# Tuning a minibinder against an Algoriphagus barrel protein

The target was a stress-response A/B barrel domain-containing protein from Algoriphagus.

Target sequence: MKKSFLYAVPFWLFFACGSAEKQPIVQDSMPPETQIIETPMPDSVLRHVVLFGFKETSSPEDVQKVIDAFKALPSQISEIKDFEWGTNSSPEGLNQGLTHAFTLTFHSDADRDAYLPHPAHKEFGAILGPHLDKVTVLDYWTKD

Starting binder: GGGKKASELSSEEKLEKFMEIFDELAKENEDVTEEDKEKLKKILEKKKKESPAFLFEAYAELAKEGNKALSDLFWDAMIAFYQQ

Predicted complex (target, then binder):
Amino acid sequence: MKKSFLYAVPFWLFFACGSAEKQPIVQDSMPPETQIIETPMPDSVLRHVVLFGFKETSSPEDVQKVIDAFKALPSQISEIKDFEWGTNSSPEGLNQGLTHAFTLTFHSDADRDAYLPHPAHKEFGAILGPHLDKVTVLDYWTKD
Amino acid sequence: GGGKKASELSSEEKLEKFMEIFDELAKENEDVTEEDKEKLKKILEKKKKESPAFLFEAYAELAKEGNKALSDLFWDAMIAFYQQ
């Protein structure tokens, strides 16, 4: 171990590497308008709103199986980008027998159209069908 | 009467329109027999008297019976019917 070696980097390699600018561009390179003004484009998504009414002969346990099966779809169908649900609490009595609401969010018509024939959706339909009394569906693209 | 929108169809009109769509899709499905179609019609005639959601009930009954070619075609026809 008696020979020490200094690893000299050739001088001209520094100039070749130096052609990569060291400055963070983010400090002064952007016009103030592009940094301050993000013209808000309305974030539009497709809502698939499903309202169910269940048969009086279906037990709470039967209905819970339907709820659980629907809640499982987002993990099985990647096109479902968001999912929420609840039960009617409106005091006006205008729900017309529809008691459960499920809102699925898609990012395109194509994604919703892929969901409709999806095998997991069909399996859900088989769980739903014996208990379903009423269904109403509303699809819309969100607006400002 | 005149023509009705799909949302205004009676249960009998829904069954008729559904069967038109089903029969058209079935033309390209070699695994669905005339016996399958006759069974399906009997189920639908019964279910339309019992529930306004009779297409979903009929689907669930067919899916439980295990004839996947028939139940898959039924589902596809049901989706097409509601998209009219």

Every structure and outcome here was predicted by computer, and nothing was measured in a lab.

## The binder's loop at position 53 and nearby aromatics

The first mutant changed the binder's alanine 53 to isoleucine, phenylalanine 56 to tyrosine, alanine 63 to tryptophan and glutamine 83 to methionine. Ala53 and Phe56 had rested on target Leu132, while the other two only grazed the target. It ranked worse than the starting design, which remained the parent. Ile53 and Tyr56 lay against target Val135 instead, and binder Asp72 lost its salt bridge to target Lys122, suggesting that the added bulk shifted the binder.

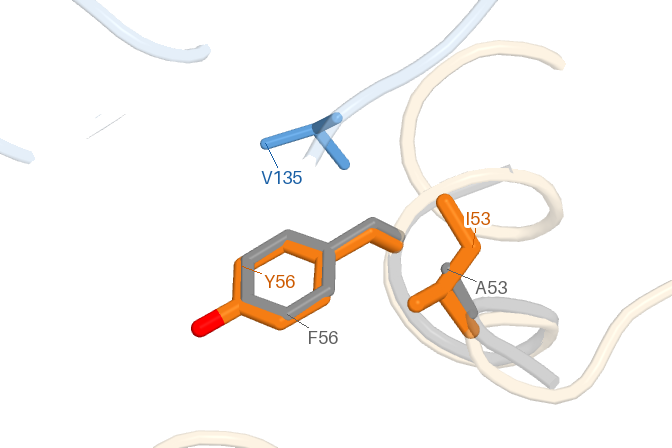
Ala53 to Ile and Phe56 to Tyr near target Val135, old binder overlaid on the new pose, with old side chains gray, new ones orange and target residues blue. In every panel, a dashed line is a polar contact in that particular model; the text counts only contacts that most of the models share.

Next came alanine 53 to valine, tyrosine 59 to phenylalanine and aspartate 76 to asparagine. Ala53 had touched target Leu132; Tyr59 had hydrogen-bonded to the backbone of target Lys122, and Asp76 had paired with its charge. The modelled interface deteriorated. Val53 added a contact with target Asp133, but both polar links to Lys122 disappeared, a plausible cost of removing a hydroxyl and a negative charge.

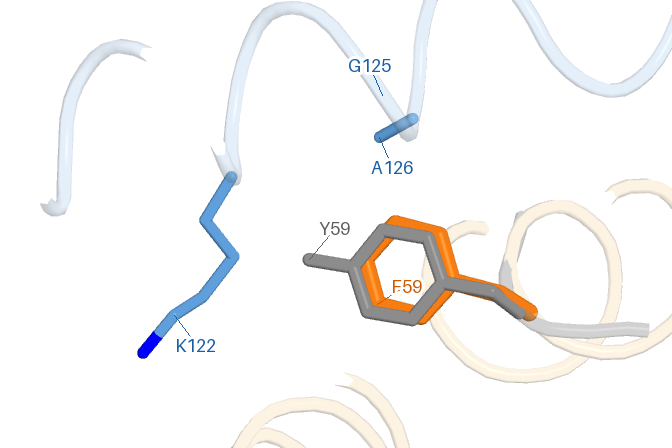
Tyr59 to Phe beside target Lys122, Gly125 and Ala126.

Proline 52 to asparagine and alanine 53 to lysine, beside target Leu132 and Asp133, accompanied tryptophan 75 to isoleucine. Trp75 had covered target His121, Lys122 and Gly125 and hydrogen-bonded to the backbone of Leu116. This mutant scored far below the parent and could not be placed reliably. Isoleucine has neither the broad ring nor its hydrogen-bond donor, though the loop changes may also have mattered.

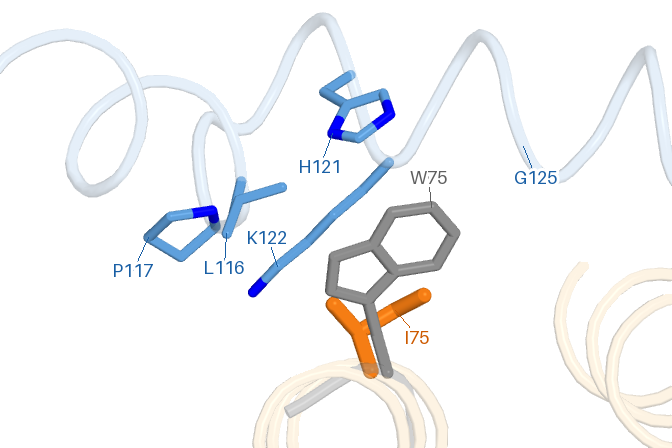
Trp75 to Ile, overlaid on the parent's pose, near target Leu116, His121 and Lys122.

Another mutant combined aspartate 31 to glutamate, proline 52 to lysine and alanine 53 to methionine. Asp31 had no lasting target contact, Pro52 skimmed target Asp133, and Ala53 met Leu132. It ranked better and became the parent. Met53 stretched along target Leu132, Asp133 and Lys134. Since neither Glu31 nor Lys52 held a contact, methionine's longer reach was the likeliest contributor.

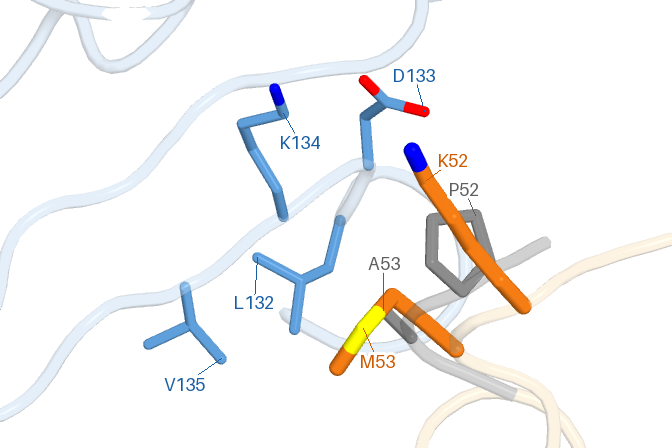
Ala53 to Met and Pro52 to Lys beside target Leu132 through Val135.

Lysine 52 to proline, methionine 53 to asparagine and leucine 73 to alanine followed. Of these, only Met53 had engaged the target, from Leu132 to Lys134. The combination was expected to hurt. Asn53 kept target Leu132 and hydrogen-bonded to the backbone of Asp133, which perhaps failed to repay the lost nonpolar packing.

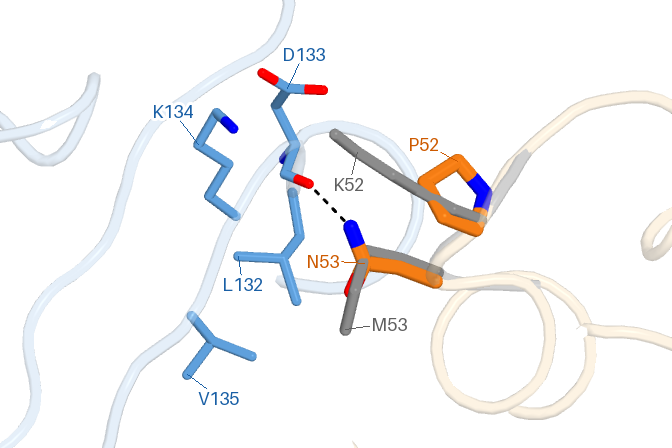
Met53 to Asn and Lys52 to Pro beside target Leu132 through Val135.

## The binder's third helix and the loop before it

Serine 11 to proline and isoleucine 21 to threonine, both off the interface, joined glutamate 57 to aspartate and tyrosine 59 to histidine. Glu57 had formed a salt bridge with target Lys55, and Tyr59 had lain across target Lys122, Gly125 and Ala126. The modelled interface improved, and all four were carried forward. Asp57 kept the bridge, while His59 packed only on Ala126. Elsewhere, binder Lys52 paired with target Asp133, Ile79 reached target Pro117, and Asp72 lost its bridge to target Lys122. The binder may have settled differently, but no single substitution could be credited.

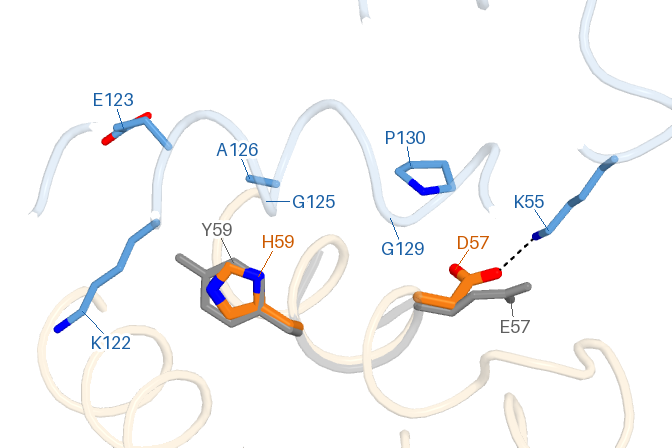
Tyr59 to His and Glu57 to Asp near target Lys55, Lys122 and Ala126.

The next mutant carried serine 51 to glutamate, methionine 53 to phenylalanine and alanine 63 to arginine. Met53 had rested on target Leu132 and Asp133, while Ser51 and Ala63 made only glancing contacts. It scored below the parent. Glu51 and Arg63 gained salt bridges to target Lys55 and Glu123, but Phe53 slid off Leu132 toward Val135, and contacts with target Gly129 and Pro117 vanished along with binder Lys52's bridge. The new charge pairs apparently did not make up for the disturbed fit.

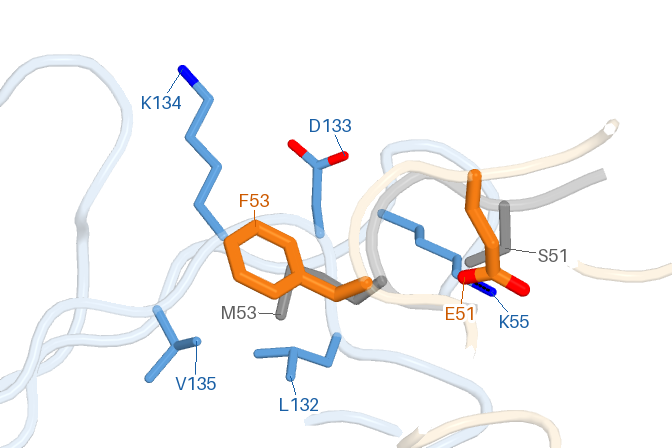
Met53 to Phe and Ser51 to Glu near target Lys55 and Leu132 through Val135.

Lysine 52 to tyrosine, histidine 59 to asparagine, alanine 63 to isoleucine and glutamine 83 to arginine were tried together. Lys52 had paired with target Asp133 and His59 had leaned on target Ala126; the others hardly reached the surface. The result ranked far worse. Tyr52 lost the bridge and Asn59 made little contact. Ile63 added packing, Arg83 paired with target Asp113, and binder Asp72 replaced Asp76 as the partner of target Lys122. That lysine also sat near binder Lys68, so repulsion may have added to the losses.

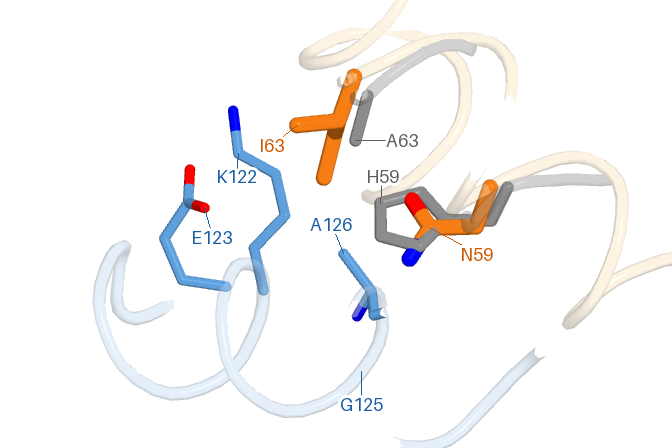
His59 to Asn and Ala63 to Ile near target Lys122 and Ala126.

Lysine 52 to proline and methionine 53 to valine replaced the loop's salt bridge partner for target Asp133 and the residue lying on Leu132 and Asp133. The ranking was essentially unchanged, and the parent stayed. Val53 kept both contacts, while the bridge and binder Ile79's contact with target Pro117 were lost. This suggested that the bridge was dispensable and a smaller nonpolar residue could serve at 53.

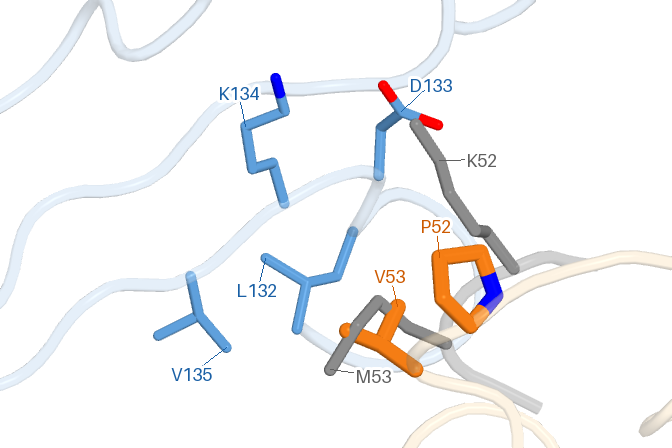
Met53 to Val and Lys52 to Pro beside target Leu132 through Val135.

## The binder's helices across the target surface

One mutant brought together lysine 52 to arginine, aspartate 57 to leucine, aspartate 72 to threonine and isoleucine 79 to tyrosine. Their target partners had been Asp133, Lys55, Lys122 and the Leu116–Pro117 pair, respectively. The modelled interface deteriorated sharply, leaving no trustworthy arrangement. Leucine cannot form a salt bridge and tyrosine may have been too bulky, but the causes could not be separated.

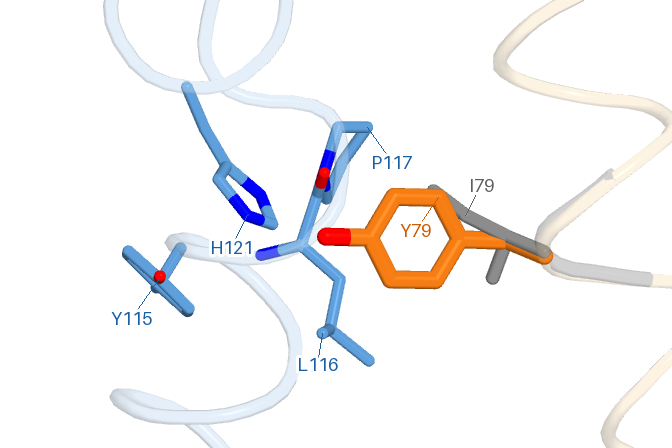
Ile79 to Tyr, overlaid on the parent's pose, near target Leu116 and Pro117.

Glutamate 50 to serine came with isoleucine 79 to leucine. Glu50 had no stable target partner, and Ile79 had sat against target Leu116 and Pro117. The pair scored above the parent and was kept. Leu79 touched the same residues and Ser50 touched none, so the contacts did not explain the gain. Leucine branches farther from the backbone, which may have suited the helix or this nonpolar patch.

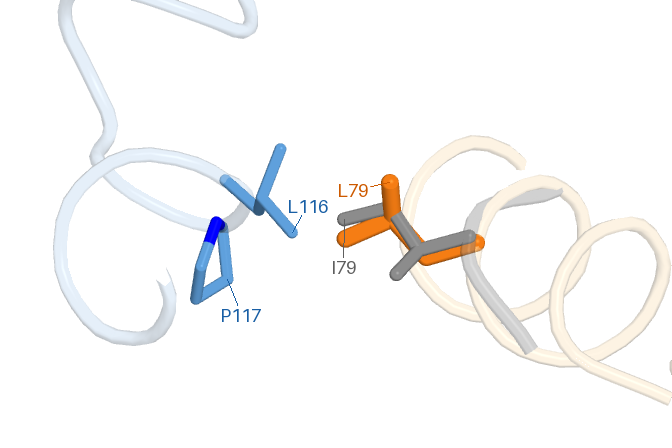
Ile79 to Leu against target Leu116 and Pro117.

Phenylalanine 56 to tyrosine and alanine 60 to glycine altered the third helix, where Phe56 had met target Leu132 and Ala60 had nestled against target Ala126, Gly129 and Pro130. The mutant ranked about level and was not adopted. Tyr56 held Leu132, while Gly60 kept only faint contacts. Retaining a ring at 56 and a small residue at 60 seemed sufficient.

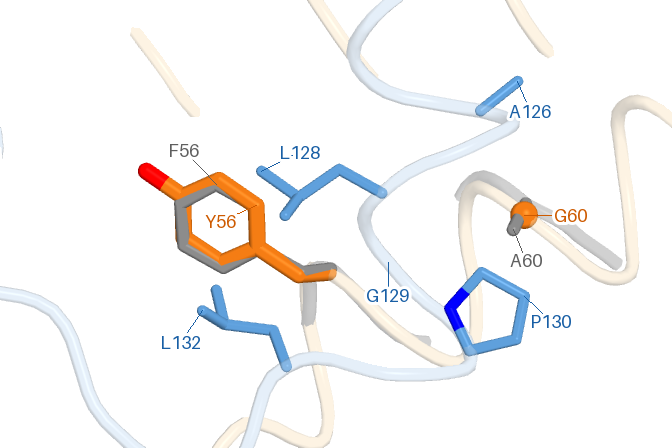
Ala60 to Gly and Phe56 to Tyr near target Ala126, Pro130 and Leu132.

Then came histidine 59 to methionine, alanine 63 to lysine, aspartate 72 to serine and leucine 79 to arginine. The first two had faced target Ala126, Asp72 had touched target Lys122, and Leu79 had covered Leu116 and Pro117. These were expected to hurt badly, and no dependable complex emerged. Placing a charge on a nonpolar patch, or making the binder more positive near target Lys122, could have been responsible.

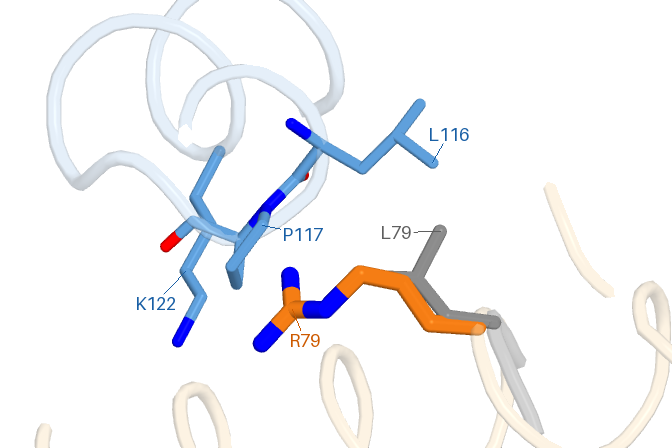
Leu79 to Arg, overlaid on the parent's pose, near target Leu116, Pro117 and Lys122.

Aspartate 72 to tyrosine and tryptophan 75 to aspartate changed two neighbors of target Lys122, with Trp75 also spanning target Leu116, His121 and Gly125. The mutant ranked far worse, and its position on the target was uncertain. Both mutants lacking Trp75 had now fared this way, pointing to the ring as an anchor, although neither changed it alone.

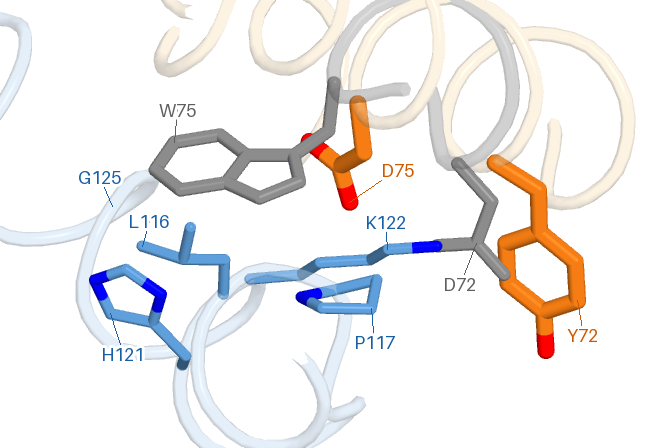
Trp75 to Asp and Asp72 to Tyr, overlaid on the parent's pose, near target His121 and Lys122.

## Around target Leu132, Lys55 and Gly129

Serine 51 to methionine was paired with phenylalanine 56 to serine. Ser51 had brushed target Lys55 and Leu132, and Phe56 had pressed against Leu132. This scored far below the parent. Met51 and Ser56 only grazed the target, although binder His59 gained target Gly125. Serine was probably too small and polar to cover the leucine as a ring had.

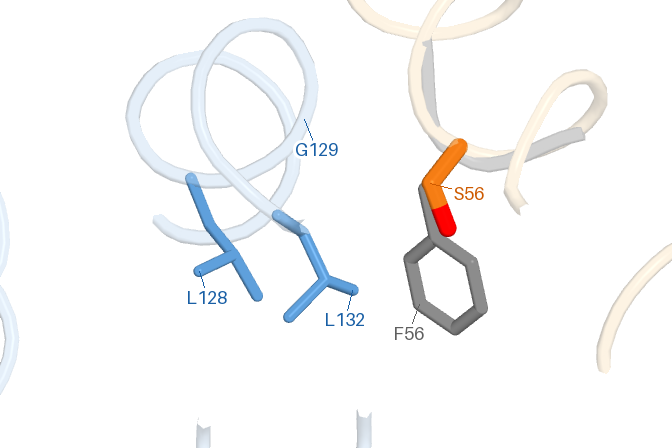
Phe56 to Ser near target Leu128, Gly129 and Leu132.

Glycine 2 to lysine, lysine 14 to isoleucine and aspartate 23 to glutamate, all outside the interface, accompanied aspartate 57 to glutamate at the salt bridge with target Lys55. The mutant ranked worse. Glu57 preserved the bridge and binder Met53 gained target Lys134, so the contacts offered no clear reason.

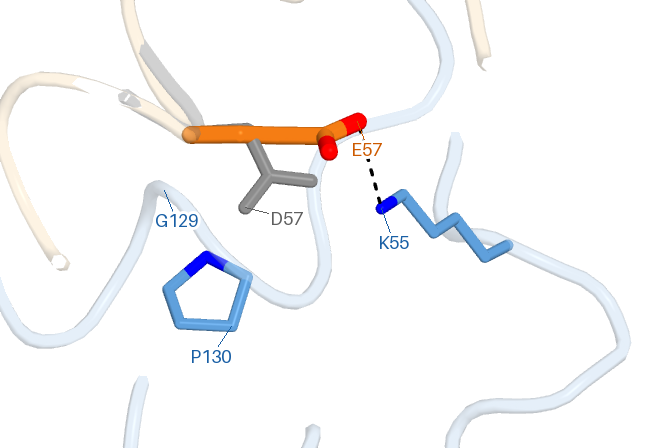
Asp57 to Glu near target Lys55, Gly129 and Pro130.

Phenylalanine 56 to aspartate, aspartate 57 to proline, histidine 59 to phenylalanine and alanine 60 to leucine changed the helix face that had met target Leu132, Lys55, Ala126, Gly129 and Pro130. The modelled interface deteriorated greatly, with no credible placement. Losing the ring at 56, putting proline in a helix and crowding position 60 were all plausible causes.

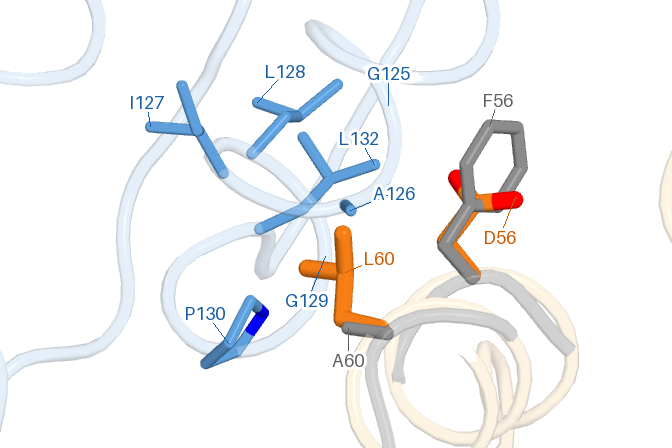
Ala60 to Leu and Phe56 to Asp, overlaid on the parent's pose, near target Ala126, Gly129 and Leu132.

Serine 51 to phenylalanine, aspartate 57 to serine, alanine 60 to phenylalanine and leucine 79 to threonine made up another mutant. Ser51 and Asp57 had faced target Lys55, Ala60 had sat by target Gly129, and Leu79 on target Leu116 and Pro117. It ranked far worse, and its contacts could not be read reliably. A ring may not have fitted at 60, while serine removed a charge and threonine offered less nonpolar surface.

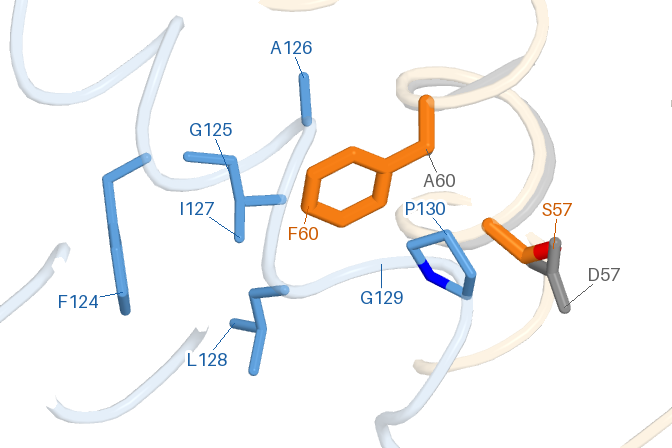
Ala60 to Phe and Asp57 to Ser, overlaid on the parent's pose, near target Ala126, Gly129 and Pro130.

## The whole interface

The best design was the parent that gained Ser50 and Leu79, having already inherited Pro11, Thr21, Glu31, Lys52, Met53, Asp57 and His59. It ranked far better than the start, with a confidently predicted interface.

Final binder: GGGKKASELSPEEKLEKFMETFDELAKENEEVTEEDKEKLKKILEKKKKSSKMFLFDAHAELAKEGNKALSDLFWDAMLAFYQQ

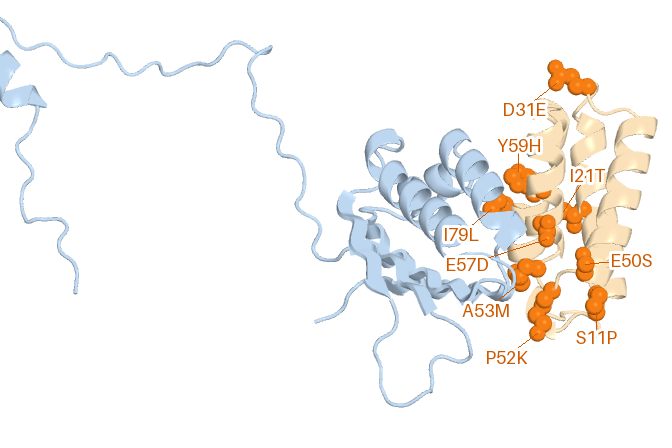
The final complex, with the target pale blue, the binder pale orange and substituted side chains as orange spheres.

Because substitutions always came in groups, the preferences at single positions remain inferences. On the binder's fourth helix, the predictions favored tryptophan at 75 over target His121, Lys122 and Gly125, aspartate at 76 paired with Lys122, Asp72 alongside, and leucine at 79 on target Leu116 and Pro117.

In the binder's loop and third helix, they favored methionine or perhaps valine at 53 and an aromatic ring at 56 against target Leu132, aspartate at 57 for target Lys55, histidine at 59 on target Ala126, and a very small residue at 60. They disfavored mutants that removed the rings at 56 or 75, enlarged 60, or put polar or charged residues at 79, and extra salt bridges at the edges did not rescue designs that had lost central contacts.